Point mutations in a minibinder against CbpM

Target, the chaperone modulatory protein CbpM from Gammaproteobacteria: MVMSADITTIVIEEHQLSETEAWLSLNELCERCGLEPPLLIELVDIGLITPSVVASDQWRFRTTAVPALHQALRLRRELELDWQGVAVAMDLMAQLRELRQQVDSLQRQLGARQVPSDS

Starting binder, 63 residues: PSRLTRSERRALSPIEAYPNGDPEAREKFLRFVRYVAEDEGESPEEILREFLELYERLKRKRQ

Predicted starting complex, target first:
Amino acid sequence: MVMSADITTIVIEEHQLSETEAWLSLNELCERCGLEPPLLIELVDIGLITPSVVASDQWRFRTTAVPALHQALRLRRELELDWQGVAVAMDLMAQLRELRQQVDSLQRQLGARQVPSDS
Amino acid sequence: PSRLTRSERRALSPIEAYPNGDPEAREKFLRFVRYVAEDEGESPEEILREFLELYERLKRKRQ
Repeated sequence: MVMSADITTIVIEEHQLSETEAWLSLNELCERCGLEPPLLIELVDIGLITPSVVASDQWRFRTTAVPALHQALRLRRELELDWQGVAVAMDLMAQLRELRQQVDSLQRQLGARQVPSDS
Repeated sequence: PSRLTRSERRALSPIEAYPNGDPEAREKFLRFVRYVAEDEGESPEEILREFLELYERLKRKRQ
């Protein structure tokens, strides 16, 4: 009877894992993205994808690594970049998004309060 | 040593190449700008302006 009660729990946990807490092994990530493990290891080495380090020396990846690798593959294909160039492109896009977040945050502060607000 | 993170240092390199008159590097950067413009739904001119602003910010942070 343990298994039947756990079926409902398993479904709920799989949904929650895919949203916030889901972790993928190296092999699972490779399967999701259609990559061979040696390539994914190279992408980790150059810093394109960053795993979590665990005590057993096994990497774990957040599920957000899947869309990131899909973007990397798209950049490589569409811009004809080598993997180092893809890593640079992804860093530029991430920095652009961060710049936009800073601008948006400052605009919300000005809209909510007068500048300078306290000094 | 630089105050920039690894990601920031790596991002700064191709933007530095843009004004140096290396036509191959400049064209590769502009192809990337157009890719980002399409992906973000903005004009290439606005994306280029934002990358040049990013370059100035990172350059000042490095110093």

The site is a mostly helical face of CbpM. Its hydrophobic middle includes Leu75, Leu79, Val88, Ala89, Leu92, Met93 and Leu96, bordered by the charged Arg74, Glu78, Asp91 and Arg100. The starting binder lays its first helix near Asp91 and Leu92, its second across Leu75, Leu79 and Met93, and its third along Leu96 and Leu99. All structures and binding changes here come from a computational model that assesses predicted interfaces, and none is measured. Each mutant is made from, and compared with, the best design so far, called the incumbent.

Mutant 1. Ser7 to Asn is predicted, basically, to leave binding as it was. Ser7, in the binder's first helix, hydrogen-bonds to the target's Asp91. Asn rests against the same residue without that bond, which suggests the bond contributes little. The starting design remains the incumbent.

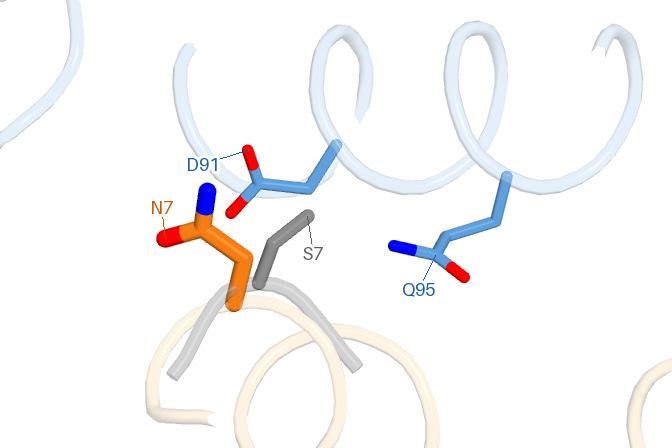
Ser7 to Asn beside target Asp91 and Gln95, with the old side chain gray, the new one orange and target residues blue. Each close-up shows one of several predicted models, with close polar atoms joined by dashes; the description keeps to bonds found in a majority of the models.

Mutant 2. Against the incumbent, Tyr35 to Trp is predicted to give a better binder. From the second helix, Tyr35 lies against the target's Arg74, Leu75, Glu78, Leu79 and Met93. Trp reaches the same residues and now hydrogen-bonds to Glu78. The broader indole probably suits this boundary, covering hydrophobic surface while offering its NH to an acid. The gain comes even though binder Arg31 loses its hydrogen bond to the Glu78 backbone, and binder Glu40 and Glu42 lose salt bridges to target Arg97 and Arg100, respectively. Trp35 is carried forward.

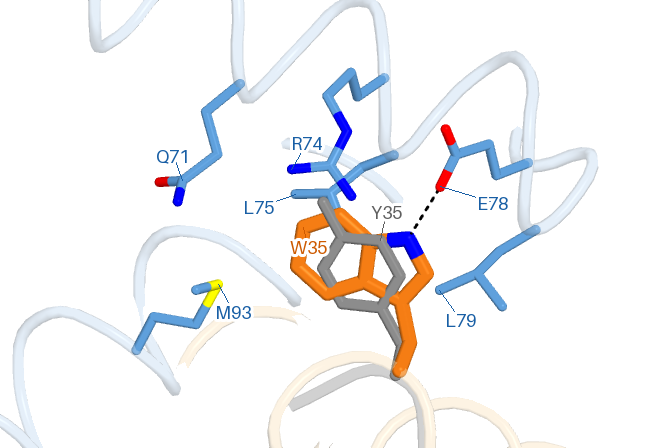
Tyr35 to Trp among target Gln71, Arg74, Leu75, Glu78, Leu79 and Met93.

Mutant 3. The model says Phe32 to Val weakens the interface. Phe32 extends from the second helix into the target's hydrophobic middle, meeting Leu75, Leu79, Ala89, Leu92 and Met93. Val reaches only Ala89 and probably leaves the space underfilled. New contacts from binder Arg10 to target Gly47 and Asp91, and from binder Phe29 to Leu92, do not make up the difference. Phe32 stays.

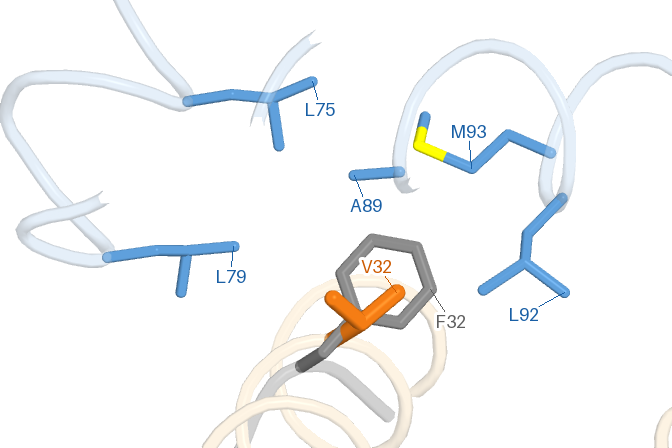
Phe32 to Val among target Leu75, Leu79, Ala89, Leu92 and Met93.

Mutant 4. Versus the incumbent, the Arg31 to Met variant is expected to be the weaker binder. Both side chains lean on the target's Leu79 from the second helix, so the contacts do not explain the drop. A positive charge near the target's Glu78 may help, though the incumbent shows no salt bridge there. Arg31 stays.

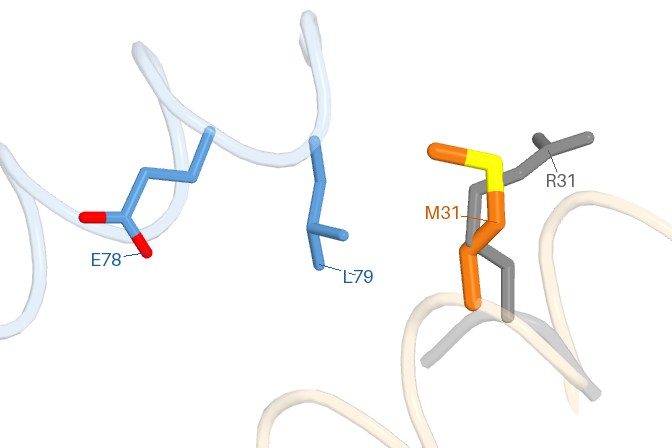
Arg31 to Met beside target Glu78 and Leu79.

Mutant 5. What Ser7 to Gly does, in the prediction, is leave binding about where it is. Gly gives up the hydrogen bond to the target's Asp91 and only grazes that residue and Gln95. As with Asn, losing the bond has no clear cost. The incumbent stands.

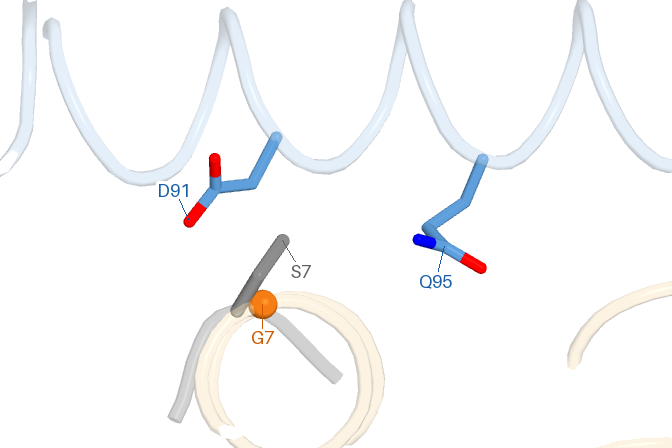
Ser7 to Gly beside target Asp91 and Gln95.

Mutant 6. Against the incumbent, Ile47 to Tyr is predicted to give a far poorer binder. Ile47, in the third helix, contacts the target's Leu96 in the starting design but only brushes Arg100 in the incumbent. With Tyr, the model cannot place the binder reliably. So faint a contact hardly explains this; the large ring may instead crowd the binder's own helices. Ile47 stays.

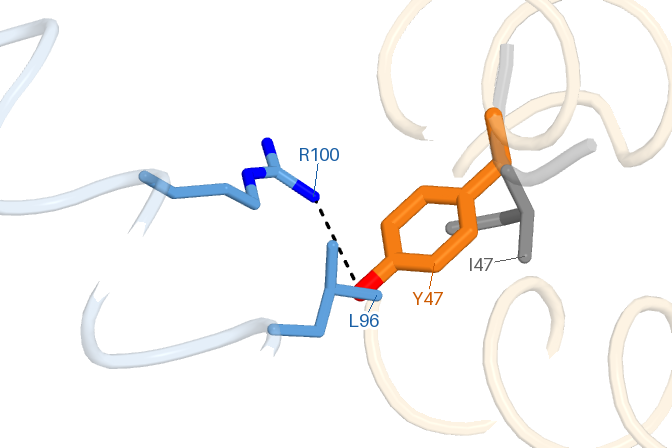
Ile47 to Tyr near target Leu96 and Arg100.

Mutant 7. The model says Ser7 to Lys leaves the interface about as strong as before. Lys could in principle pair with the target's Asp91, but it lies against it without forming a salt bridge. With Asn, Gly and Lys all tolerated, this position seems to ask little of its side chain. Ser7 stays.

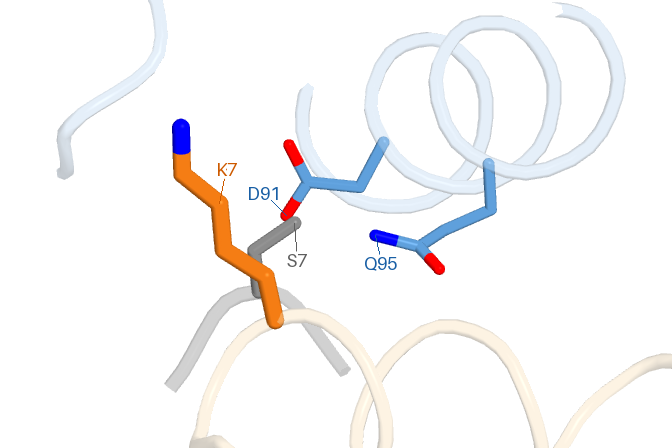
Ser7 to Lys beside target Asp91 and Gln95.

Mutant 8. Versus the incumbent, the Trp35 to Asn variant is expected to be much the weaker binder. Trp35 covers the target's Arg74, Leu75, Leu79 and Met93 while bonding to Glu78, and the Asn mutant has no dependable docked arrangement. Asn can also donate a hydrogen bond, but it is short and polar, so the missing ring surface is the likely problem. Trp35 stays.

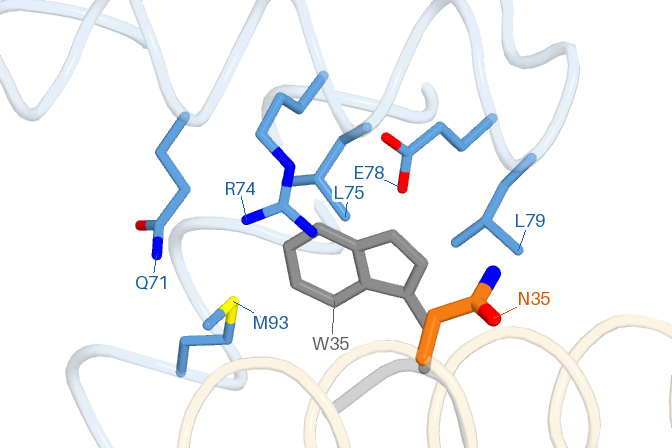
Trp35 to Asn, laid onto the earlier design's pose, among target Gln71, Arg74, Leu75, Glu78, Leu79 and Met93.

Mutant 9. What Phe29 to Ile does is sharply reduce predicted binding. Phe29, in the second helix, only skims the target's Leu92, and Ile makes no consistent contact. Elsewhere, binder Arg10 loses its salt bridge to Asp91, Pro14 leaves Leu92 and Phe32 leaves Leu75, although Arg31 regains its bond to the Glu78 backbone. These scattered losses suggest that Phe29 braces the binder's helices in position. It stays.

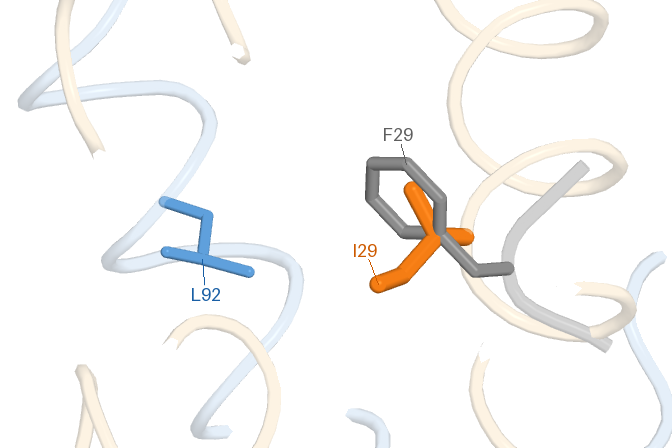
Phe29 to Ile near target Leu92.

Mutant 10. Against the incumbent, Glu53 to Asp is predicted to leave the binder essentially unchanged in strength. Glu53 rests on the target's Leu99 from the third helix. The shorter Asp keeps the charge but scarcely reaches that leucine, so close contact there appears dispensable. The incumbent stands.

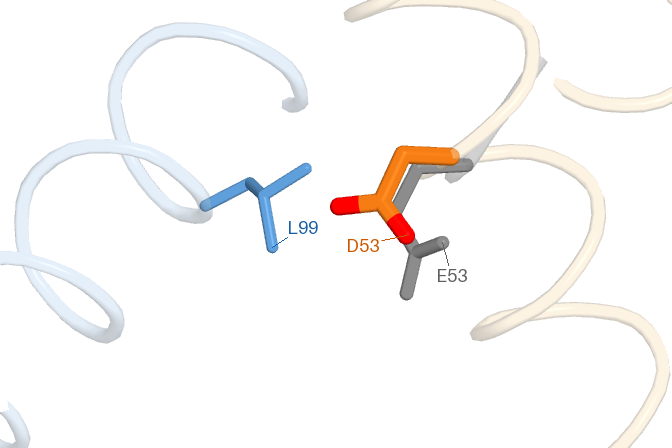
Glu53 to Asp beside target Leu99.

Mutant 11. The model says Phe32 to Leu leaves the strength of the interface roughly intact. Leu keeps the target's Leu79 and Ala89 but loses Leu75, Leu92 and Met93. Since it holds up where Val does not, sufficient hydrophobic reach seems to matter more than an aromatic ring or any complete set of contacts. With no gain, Phe32 stays.

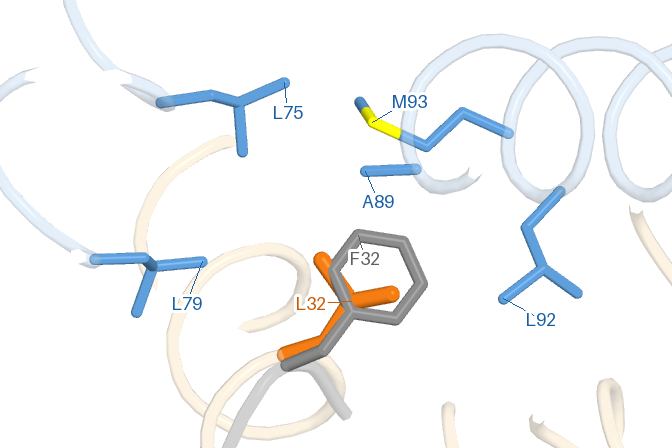
Phe32 to Leu among target Leu75, Leu79, Ala89, Leu92 and Met93.

Mutant 12. Versus the incumbent, the Glu53 to Ile variant is expected to be a far weaker binder. Ile might seem a natural partner for the target's Leu99, yet it only grazes Leu99 and Val103, and the binder shifts on the target. Binder Trp35 gains contacts with Gln71 and Glu78, and Asp39 bonds to Gln71. Meanwhile Arg10 loses its salt bridge to Asp91, Ala11 leaves Leu92 and Pro14 leaves Val88. Because Asp also loosens the Leu99 contact, the likelier cause is the shift, perhaps prompted by losing the acid or adding a branched hydrophobic group. Glu53 stays.

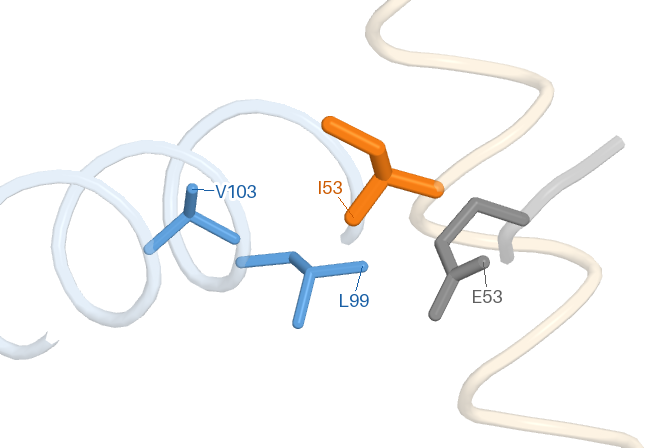
Glu53 to Ile beside target Leu99 and Val103.

Mutant 13. What Trp35 to Lys does, by the model's estimate, is greatly reduce binding. The binder's placement becomes uncertain. Lys could pair with the target's Glu78, but it would also bring a positive charge near Arg74, and its thin chain cannot cover Leu75, Leu79 and Met93 as a ring does. Together with Asn, this points to a need for a broad aromatic face. Trp35 stays.

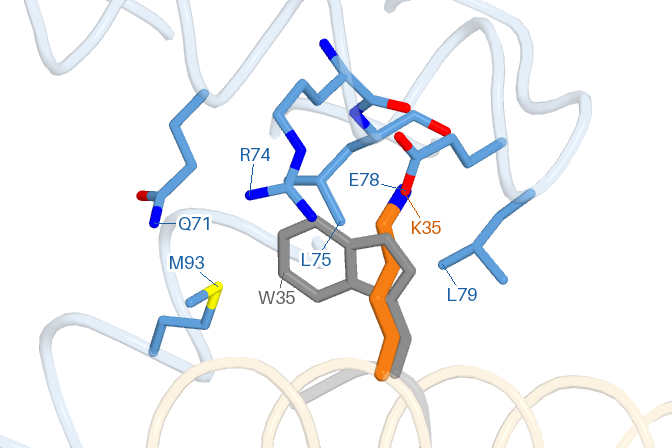
Trp35 to Lys, laid onto the earlier design's pose, among target Gln71, Arg74, Leu75, Glu78, Leu79 and Met93.

Mutant 14. Against the incumbent, Phe32 to Trp is predicted to give a much poorer binder. No trustworthy complex emerges. Phe is already surrounded by the target's Leu75, Leu79, Ala89, Leu92 and Met93, so the indole is probably too large for the space, even though it helps at binder position 35. Phe32 stays.

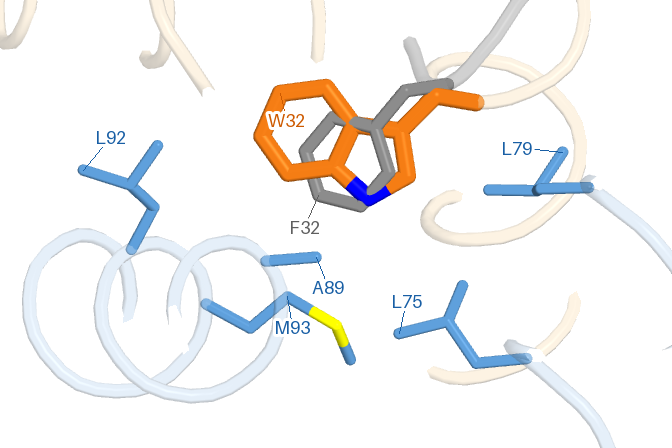
Phe32 to Trp among target Leu75, Leu79, Ala89, Leu92 and Met93.

Mutant 15. The model says Pro14 to Ala strengthens the interface. Pro14, in the first helix, touches the target's Val88 and Leu92, while Ala keeps only Leu92, so added contact is not the reason. Proline lacks the backbone NH that helices use for hydrogen bonding, and Ala may let this helix settle better against the target. Ala14 joins Trp35 in the new incumbent.

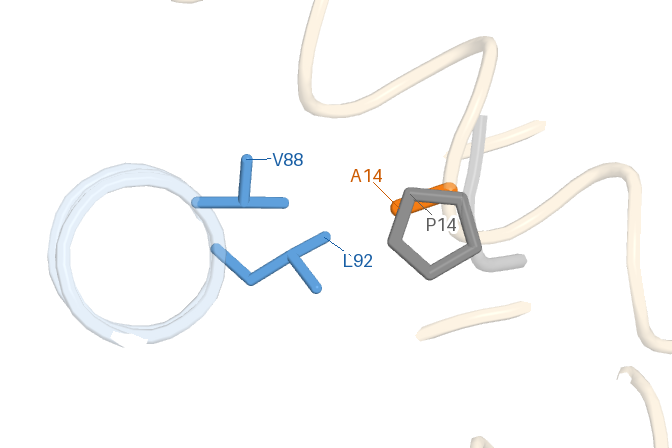
Pro14 to Ala beside target Val88 and Leu92.

Mutant 16. Versus the incumbent, the Glu42 to Lys variant is expected to be about an equally good binder. Glu42, in the loop between the second and third helices, no longer has a lasting target contact. Lys puts a positive charge near the target's Arg100, and binder Arg31 gains a hydrogen bond to the Leu79 backbone. A flexible loop side chain may escape much of the repulsion, or the new bond may offset it. Glu42 stays.

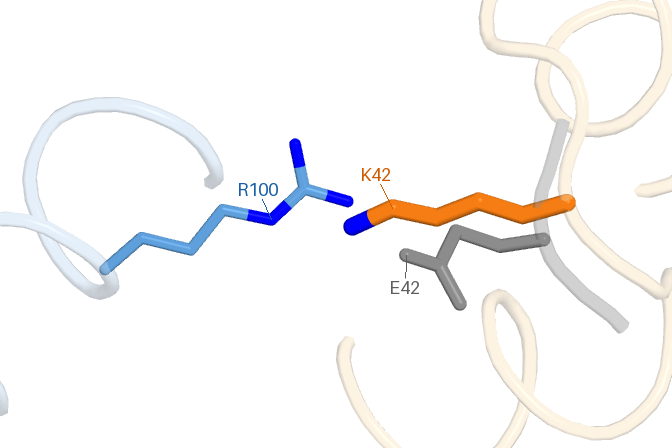
Glu42 to Lys near target Arg100.

Mutant 17. What Phe32 to Ser does is cut predicted binding severely. The model finds no convincing way to dock this mutant. Small, polar Ser probably leaves bare the target surface that Phe covers, from Leu75 and Leu79 to Ala89, Leu92 and Met93, and it lacks even the hydrophobicity of Val. Phe32 stays.

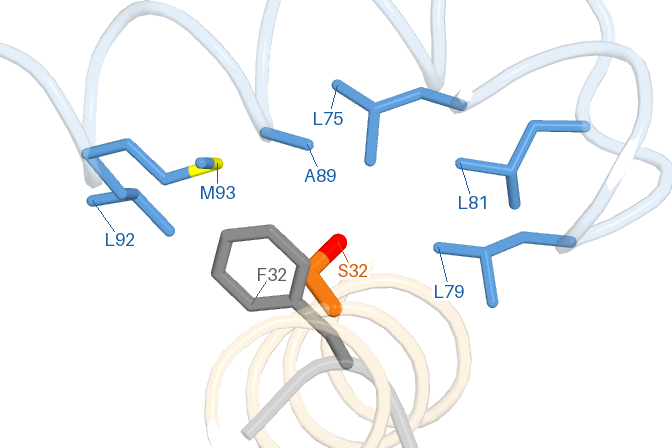
Phe32 to Ser among target Leu75, Leu79, Leu81, Ala89, Leu92 and Met93.

Mutant 18. Against the incumbent, Phe32 to Gln is predicted to give a far poorer binder. Again the docking is unreliable. Gln is close in size to the tolerated Leu, so polarity is the probable fault: the target's leucines and methionine offer an amide no good hydrogen-bond partners. The incumbent stands.

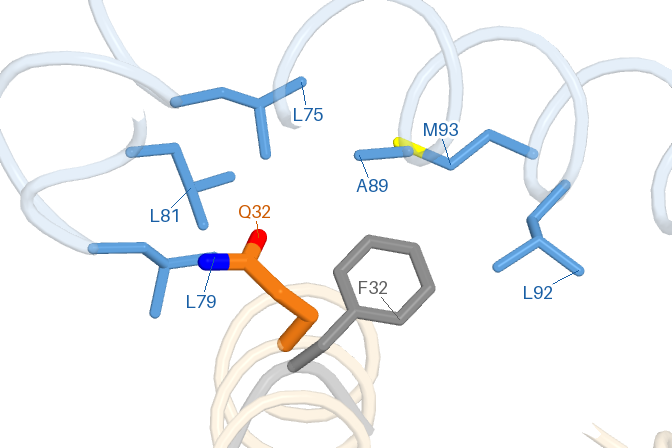
Phe32 to Gln, laid onto the earlier design's pose, among target Leu75, Leu79, Leu81, Ala89, Leu92 and Met93.

The best design overall carries Tyr35 to Trp and Pro14 to Ala. It is predicted to bind better than the starting design, and its interface is modelled with confidence.

Final binder: PSRLTRSERRALSAIEAYPNGDPEAREKFLRFVRWVAEDEGESPEEILREFLELYERLKRKRQ

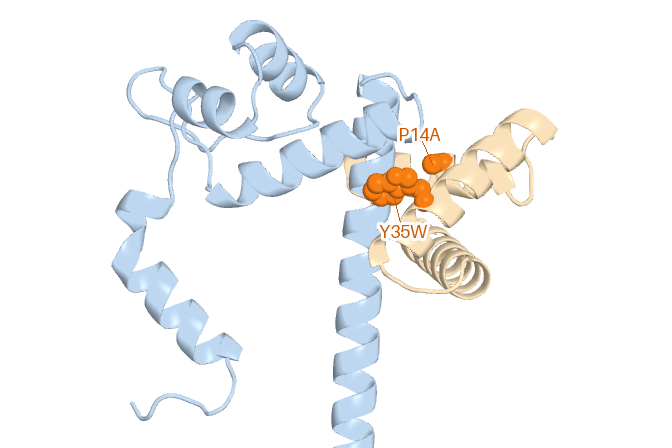
The whole final complex, with the target pale blue, the binder pale orange and the mutated Ala14 and Trp35 side chains as orange spheres.

The predictions favor a binder anchored on CbpM's hydrophobic middle by positions 32 and 35. Position 32 does best with Phe or Leu; Val is weaker, and oversized Trp or polar Ser and Gln are far weaker. Position 35 needs a large aromatic, preferably Trp, which covers target Leu75, Leu79 and Met93 while bonding to Glu78. Asn and Lys are poor substitutes. Near target Leu92, binder position 14 favors Ala over Pro.

Around that core, the predictions favor keeping binder Arg31, an acid at position 53, and Phe29 and Ile47, which matter despite little direct contact. Met31, Ile53, Ile29 and Tyr47 are the substitutions to avoid. Binder Ile15, Val36 and Phe51 extend the hydrophobic cover, and salt bridges join binder Arg10 to target Asp91, Asp39 to Arg74, and Glu40 and Glu50 to Arg100, though none of these binder residues is tested by mutation. Positions 7 and 42 tolerate the changes tried, but placing Lys7 beside the target's Asp91 brings no predicted gain.